# Recognition of an XRE-family regulator by a helical minibinder

A protein surface that mixes hydrocarbon with charge poses two problems for a partner. Its nonpolar side chains must be covered closely enough to exclude water, while the charged groups beside them must stay solvated or find new polar partners. The site considered here, on a transcriptional regulator with an XRE-family helix-turn-helix domain from Micrococcaceae, was of this kind, with leucines and phenylalanines lying among acidic and basic residues.

Target sequence: MTRQTQLIRQIRSRLALLDRTQRDLGQSLGLGHAAISARMNGHRDFSFTELEKVATFLEVPLHELLTFERDGVMSQ

Starting binder, 82 residues: MSEEAKKLAEEILEFARKKGIPVGTADEEHKNYWKIAMAIMDMAMEYAREKGSEEEGRAYHKKALIVFEAYIRMRLAEAAAQ

Computed backbone of the complex, before any changes:
């Protein structure tokens, strides 16, 4: 699993916790369905200002959005 | 920014540059922030391995992200003032 996929998985996990959709996220960023889909499948990168809006929408600090549990290390 | 924070931001930029990530201007760092965030994660994993501690790796990761976030805001503010 790539690091980009891991970060996108974190975003999806947070969306699920808040019972919010990818469409809701896209609307918050001012992105149409194709544009948010391209970012969420790794075809386009989020910019800094887009990531700030993502963090706000997901109700977490940006640095927490960009950190996540490392697979397989110390997991018991 | 403190001297320690400046040193860390410089280390992050050098690491990103070595990975081929375009950096050096506020616009490049803004646009490529996603890639820089992934590079910071790599730095934190290397730090965790060096220390033998996932807890210290996570602390480094958080610090590095917070430091670089402050750095990029400063860079964007400087660019906007020019």
């Amino acid at each position: 699993m790539t690091r980009q996929t891991q970060l996108i998985r974190q975003i999806r996990s947070r969306l699920a916790l808040l019972d919010r959709t990818q469409r809701d996220l896209g609307q918050s960023l001012g992105l149409g369905h194709a544009a948010i889909s391209a970012r969420m499948n790794g075809h386009r990168d989020f910019s800094f200002t887009e990531l700030e809006k993502v963090a706000t929408f997901l109700e977490v600090p940006l640095h927490e959005l960009l950190t996540f549990e490392r697979d397989g290390v110390m997991s018991q | 920014m403190s001297e320690e924070a400046k040193k860390l931001a410089e280390e992050i930029l050098e690491f990103a540059r070595k990975k081929g990530i375009p950096v050096g201007t506020a616009d490049e760092e803004h646009k490529n922030y996603w890639k820089i965030a992934m590079a910071i994660m790599d730095m934190a994993m290397e730090y965790a391995r060096e220390k033998g501690s996932e807890e210290e790796g996570r602390a480094y990761h958080k610090k590095a992200l917070i430091v670089f976030e402050a750095y990029i805001r400063m860079r964007l503010a400087e660019a906007a003032a020019q």

All structures and binding outcomes described here were computed predictions, and none came from an assay.

The starting binder met the target with its second and third helices. From helix 2, Y33 and W34 lay against a largely nonpolar surface that included target L7, F48 and L51, while K35 and D42 formed salt bridges with target D45 and R3, respectively. Helix 3 covered target H63, L66 and T67 and gathered several more side chains around target F48. Each candidate carried one swap in the parent sequence, meaning the best binder up to that point.

1. The K62R candidate was assessed for binding to the target and was predicted to bind about as strongly as the parent sequence. Lysine at this helix 3 position had rested against target H63, whereas arginine only grazed it. Both side chains are long and cationic, and the looser contact appeared to matter little. K62 was retained.

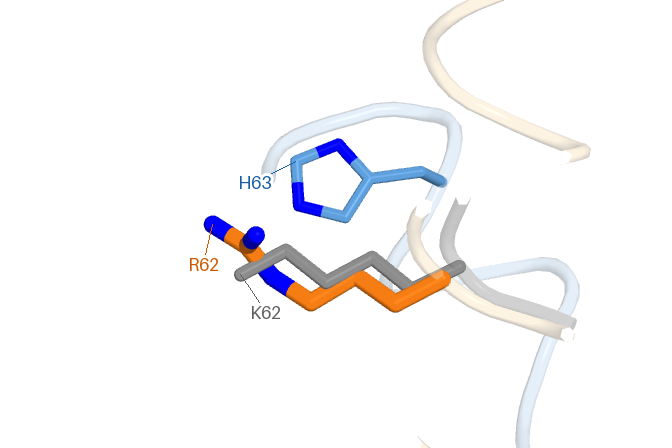
The K62R swap beside target H63, with the old side chain in gray, the new one in orange and the target residue in blue. Only one of the repeated predictions is pictured each time, with dashes for its possible hydrogen bonds; the text counts only contacts that most of the models share.

2. Y33E yielded a binder predicted to grip the target far less firmly than the parent sequence did. The tyrosine, on helix 2, had lain against target F48 and L51. The candidate could not be placed on the target with confidence, so the contacts of the glutamate were unknown. A likely explanation was that a carboxylate, which is costly to strip of water, could not replace an aromatic ring on this nonpolar patch. Y33 stayed.

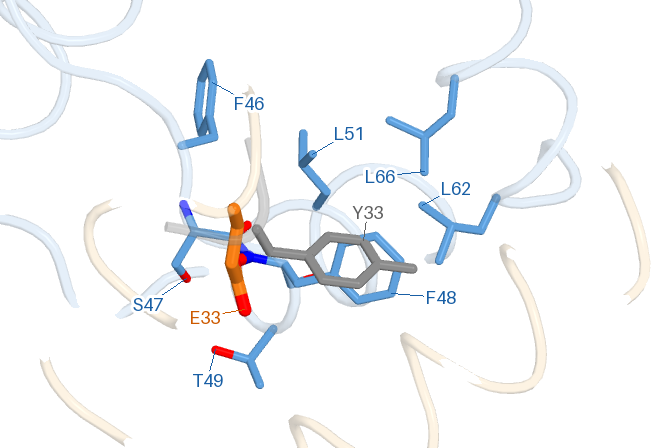
The Y33E swap, with target residues including F48, L51, L62 and L66.

3. The binder bearing H61W performed much like the parent sequence in the predictions. Histidine on helix 3 had touched target T67, and tryptophan kept that contact, added a hydrogen bond to it and reached target L66 and M74. Binder Y33 and W34 also gained contacts, but A37 parted from target L66 and E69 from target F48. These gains and losses may have offset one another, and the swap was not kept.

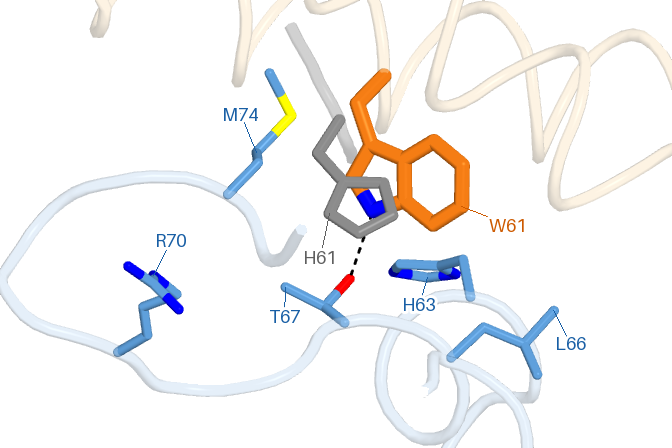
The H61W swap, with target H63, L66, T67, R70 and M74.

4. In the K35P candidate, the modelled interaction with the target was essentially preserved. The lysine's salt bridge to target D45 gave way to a glancing contact, while binder Y33 gained target L62 and L66, and W34 gained target R3. Proline lacks an amide hydrogen and usually strains a helix, yet helix 2 apparently accommodated it. Either the salt bridge was worth little or the new packing made up for it. The parent sequence kept K35.

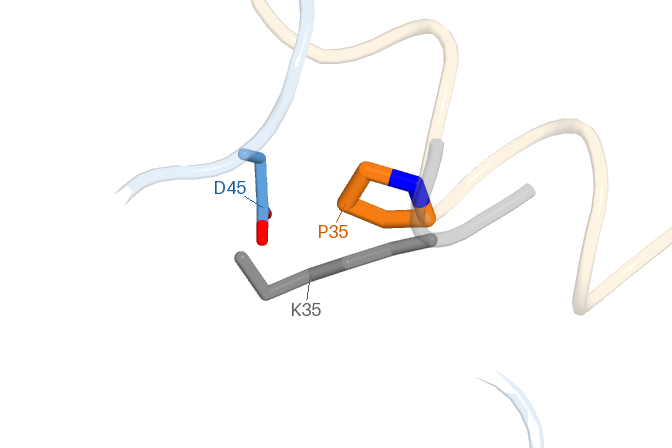
The K35P swap beside target D45.

5. When the binder took on I72V, its predicted engagement with the target was enhanced. Isoleucine and valine at this helix 3 position both leaned on target F48, so the contacts did not explain the gain. Valine is also β-branched but has one carbon fewer, and it may have fitted more easily beside a ring already surrounded by binder side chains. This candidate became the parent sequence.

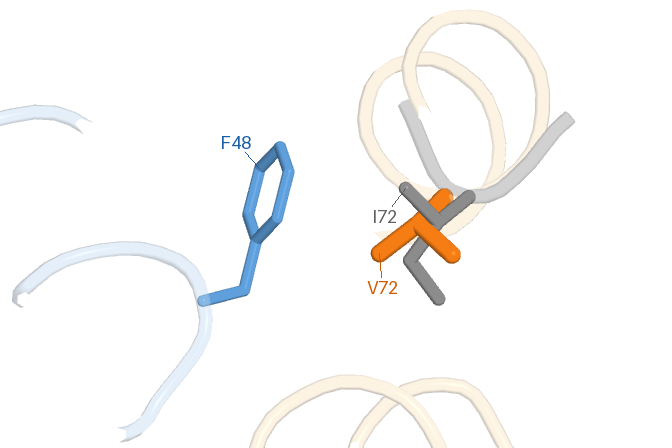
The I72V swap beside target F48.

6. Binding was next assessed for E69R, and the candidate was predicted to bind more strongly than the parent sequence. Arginine on helix 3 kept the glutamate's contacts with target F48 and L62 and added a salt bridge to target E52. On helix 2, W34 exchanged target I8 and F46 for R3 and F68, M38 gained a backbone hydrogen bond to target R3, and H30 left target S47. The charge reversal plausibly helped by turning repulsion from target E52 into attraction, while arginine's methylene groups maintained the packing. The swap was carried forward.

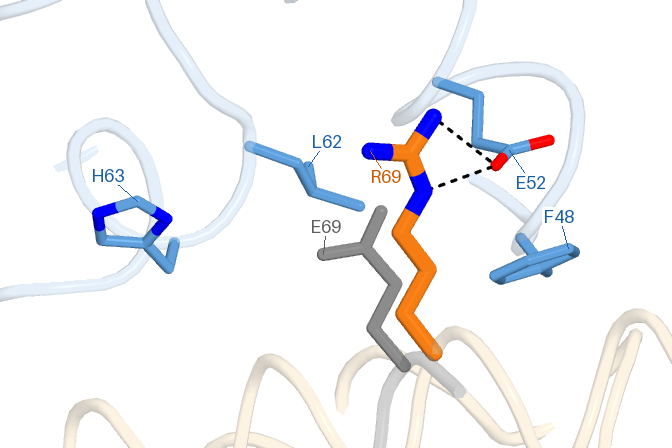
The E69R swap, with target F48, E52, L62 and H63.

7. D27E gave a binder expected to hold the target about as firmly as the parent sequence. Neither acid made a lasting contact with the target from this position on helix 2. An extra methylene group with no change in charge presumably left the interface undisturbed, and D27 remained.

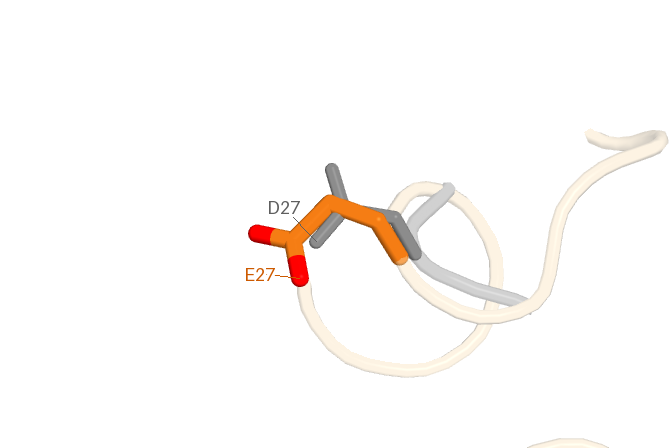
The D27E swap, with no target residue near enough to be drawn.

8. The candidate carrying A44T was computed to perform on a par with the parent sequence. Alanine, farther along helix 2, had no stable partner on the target, whereas threonine formed hydrogen bonds with target R70, one of them involving backbone. Such bonds replace others made to water, which may be why they brought no net advantage. The swap was set aside.

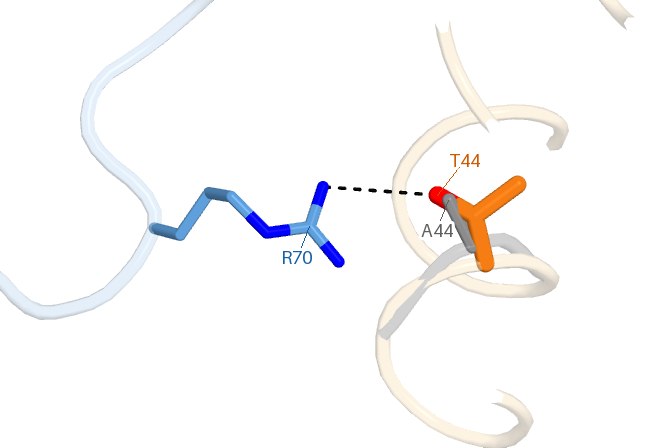
The A44T swap beside target R70.

9. In the W34H candidate, the predicted interaction with the target was greatly weakened. From helix 2, the tryptophan had spanned target R3, Q4, L7, D45, L51, L66 and F68, but histidine reached only D45. Binder H30 and R73 gained some packing, on target S47 and E52 respectively, without rescuing the candidate. The smaller, more polar imidazole probably could not fill the space in which the indole had joined several segments of the target. W34 was kept.

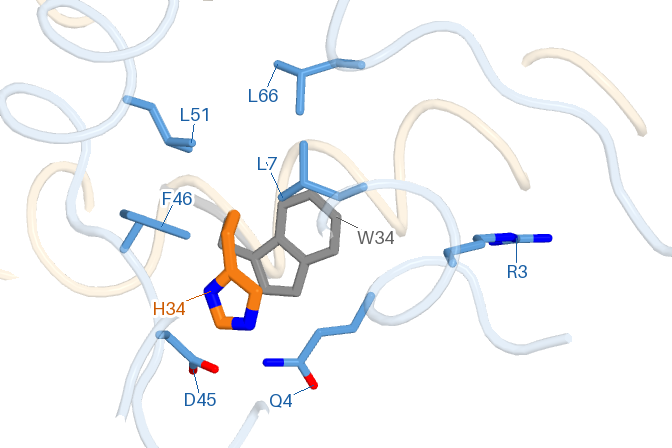
The W34H swap, with target residues including R3, Q4, L7, D45, L51 and L66.

10. Once the binder took on K35Y, its modelled engagement with the target was severely impaired. Tyrosine replaced the salt bridge to target D45 with a hydrogen bond and packing, and the neighbouring binder W34 lost contact with target D45 and L51. Loss of charge alone was an unlikely cause, since proline had been tolerated here in an earlier parent sequence. More plausibly, the bulky ring disturbed the seating of the tryptophan. The lysine stayed.

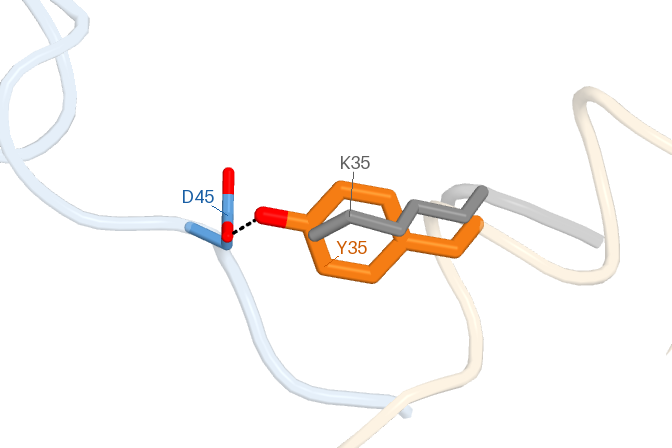
The K35Y swap beside target D45.

11. Assessed against the target, the A48G candidate was predicted to bind about as well as the parent sequence. Neither residue at this helix 2 position engaged the target steadily, although binder H30 regained its contact with target S47. Glycine tends to destabilize helices, but no such cost was evident in the outcome. The swap was not adopted.

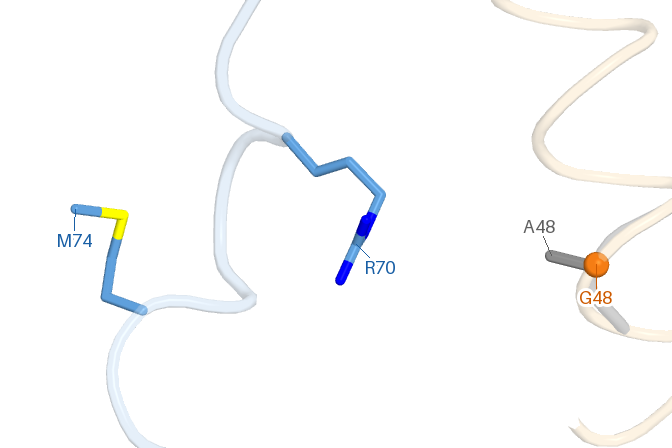
The A48G swap, with target R70 and M74.

12. M38V produced a binder whose computed grip was about as firm as that of the parent sequence. Methionine on helix 2 had lain against target R3 and made a backbone hydrogen bond to it. Valine kept only the packing, and binder M41 also drew away from target R3. These particular contacts therefore seemed to contribute little, and M38 was left in place.

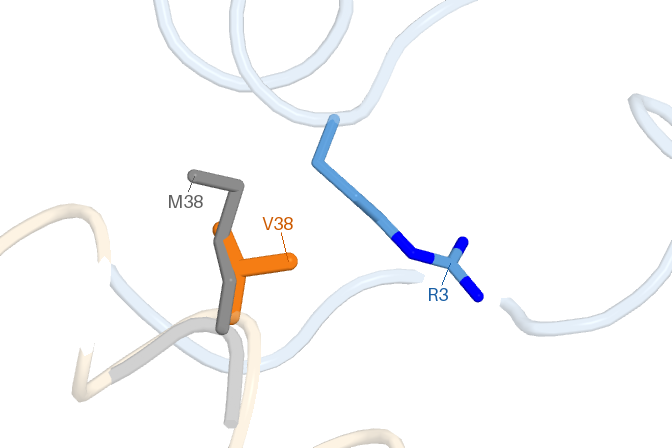
The M38V swap beside target R3.

13. The binder bearing M41L underperformed the parent sequence in the predictions. Both residues touched target R3 and F68 from helix 2, but with leucine present, binder W34 lost its contact with target L51. A branched side chain may have fitted less well than flexible methionine, although the contacts alone did not establish the cause. M41 was retained.

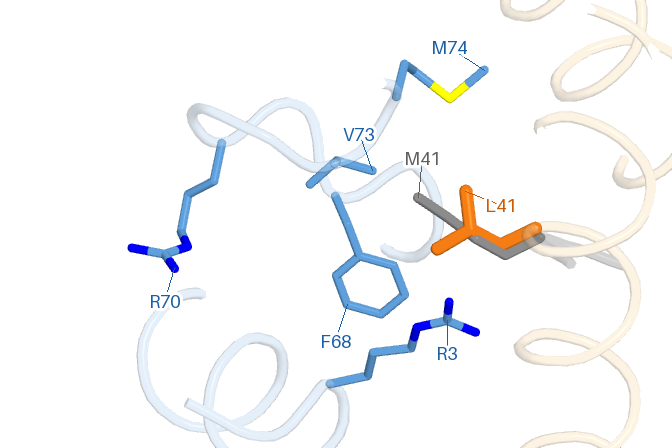
The M41L swap, with target R3, F68, R70, V73 and M74.

14. In the R69W candidate, the computed interaction with the target was weakened. Tryptophan stayed on target F48, traded target L62 for L66 and gave up the salt bridge to target E52. The binder shifted on the target, bringing new contacts for its Y33 and A37 but breaking the hydrogen bonds from its H30 to target F48 and T49. With glutamate and tryptophan each ranking below arginine, this position appeared to suit a flexible cation. R69 stayed.

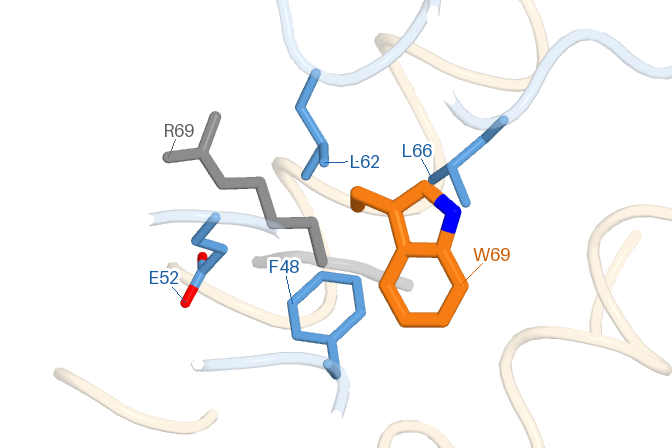
The R69W swap, with target F48, E52, L62 and L66.

15. When the binder took on K62R, this time alongside V72 and R69, its predicted engagement was essentially preserved. Arginine now rested on target H63 as lysine did, and binder H30 picked up target S47. The same outcome in two backgrounds suggested that either cation would serve, and the parent sequence was unchanged.

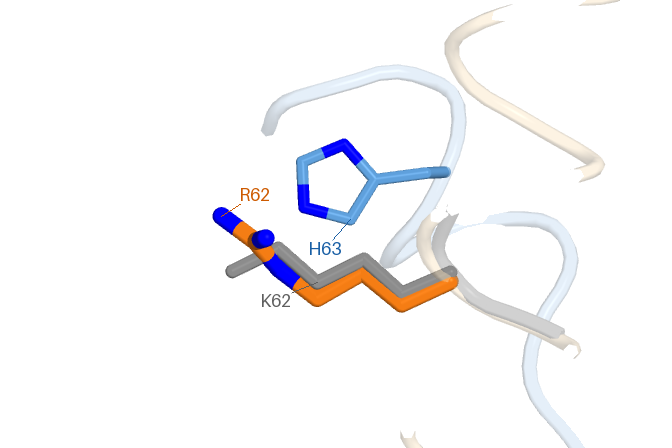
The K62R swap beside target H63.

16. The H30D candidate, assessed in turn, was predicted to bind about as strongly as the parent sequence. Aspartate on helix 2 kept the main-chain hydrogen bond with target F48 and the hydrogen bond to target T49, and it replaced the histidine's packing with hydrogen bonds to the backbone of both. Binder Y33 gained target L66 and R73 settled against target E52, while W34 lost target L51 and H61 lost target T67. Carboxylates pair well with backbone amides, which may have compensated for the missing ring. H30 was retained.

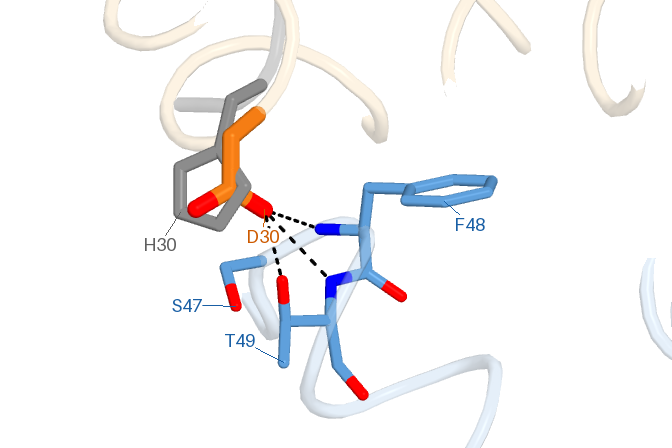
The H30D swap, with target S47, F48 and T49.

17. E29L yielded a binder predicted to grip the target more firmly than the parent sequence. Neither residue made a persistent contact with the target, so the effect was presumably indirect. The adjacent binder H30 gained packing and a hydrogen bond with target S47, and Y33 reached target L66. Leucine, a good helix former, may have steadied this part of helix 2, or removing a negative charge may have helped. The swap was kept.

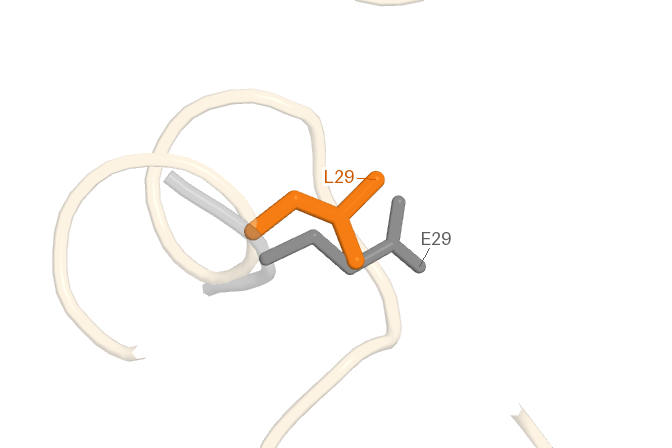
The E29L swap, with no target residue close enough to be shown.

The best design overall combined E29L, E69R and I72V. It was predicted to bind far better than the starting binder, and its interface was modelled with confidence.

Final sequence: MSEEAKKLAEEILEFARKKGIPVGTADELHKNYWKIAMAIMDMAMEYAREKGSEEEGRAYHKKALIVFRAYVRMRLAEAAAQ

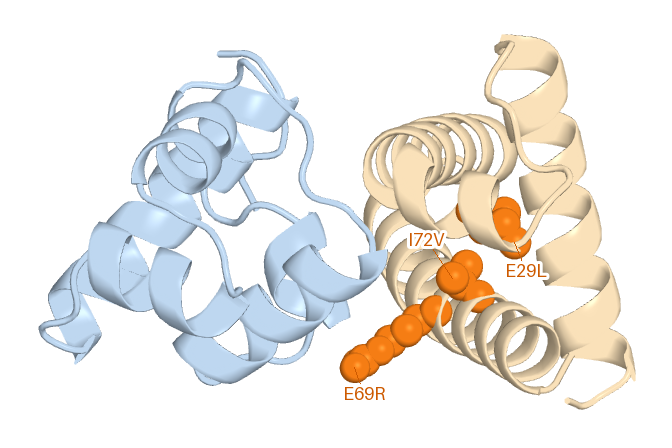
The whole final complex, with the target in pale blue, the binder in pale orange and the side chains that differ from the start as orange spheres.

The predictions favored a binder built around two aromatic residues on helix 2: Y33 over target F48 and the nearby leucines, and W34 reaching from target L7 to L51 and F68. An acid at binder position 33 or a small polar ring at 34 carried a large penalty. Nearby, methionine was preferred to leucine at 41, and position 35 accepted lysine or proline, whereas tyrosine was strongly disfavored. Position 30 was served by either histidine or aspartate, each hydrogen bonding to target F48 and T49, and leucine was preferred to glutamate at 29, just outside the interface.

On helix 3, the predictions favored a compact valine at 72 against target F48 and an arginine at 69 that joined binder R73 in pairing with target E52. An acid or a bulky aromatic at 69 was best avoided, and extra contacts from positions 44 and 61 brought no clear gain. The favored binder thus covered the target's nonpolar patch with aromatic rings, left their packing undisturbed and met the neighbouring glutamate with positive charge.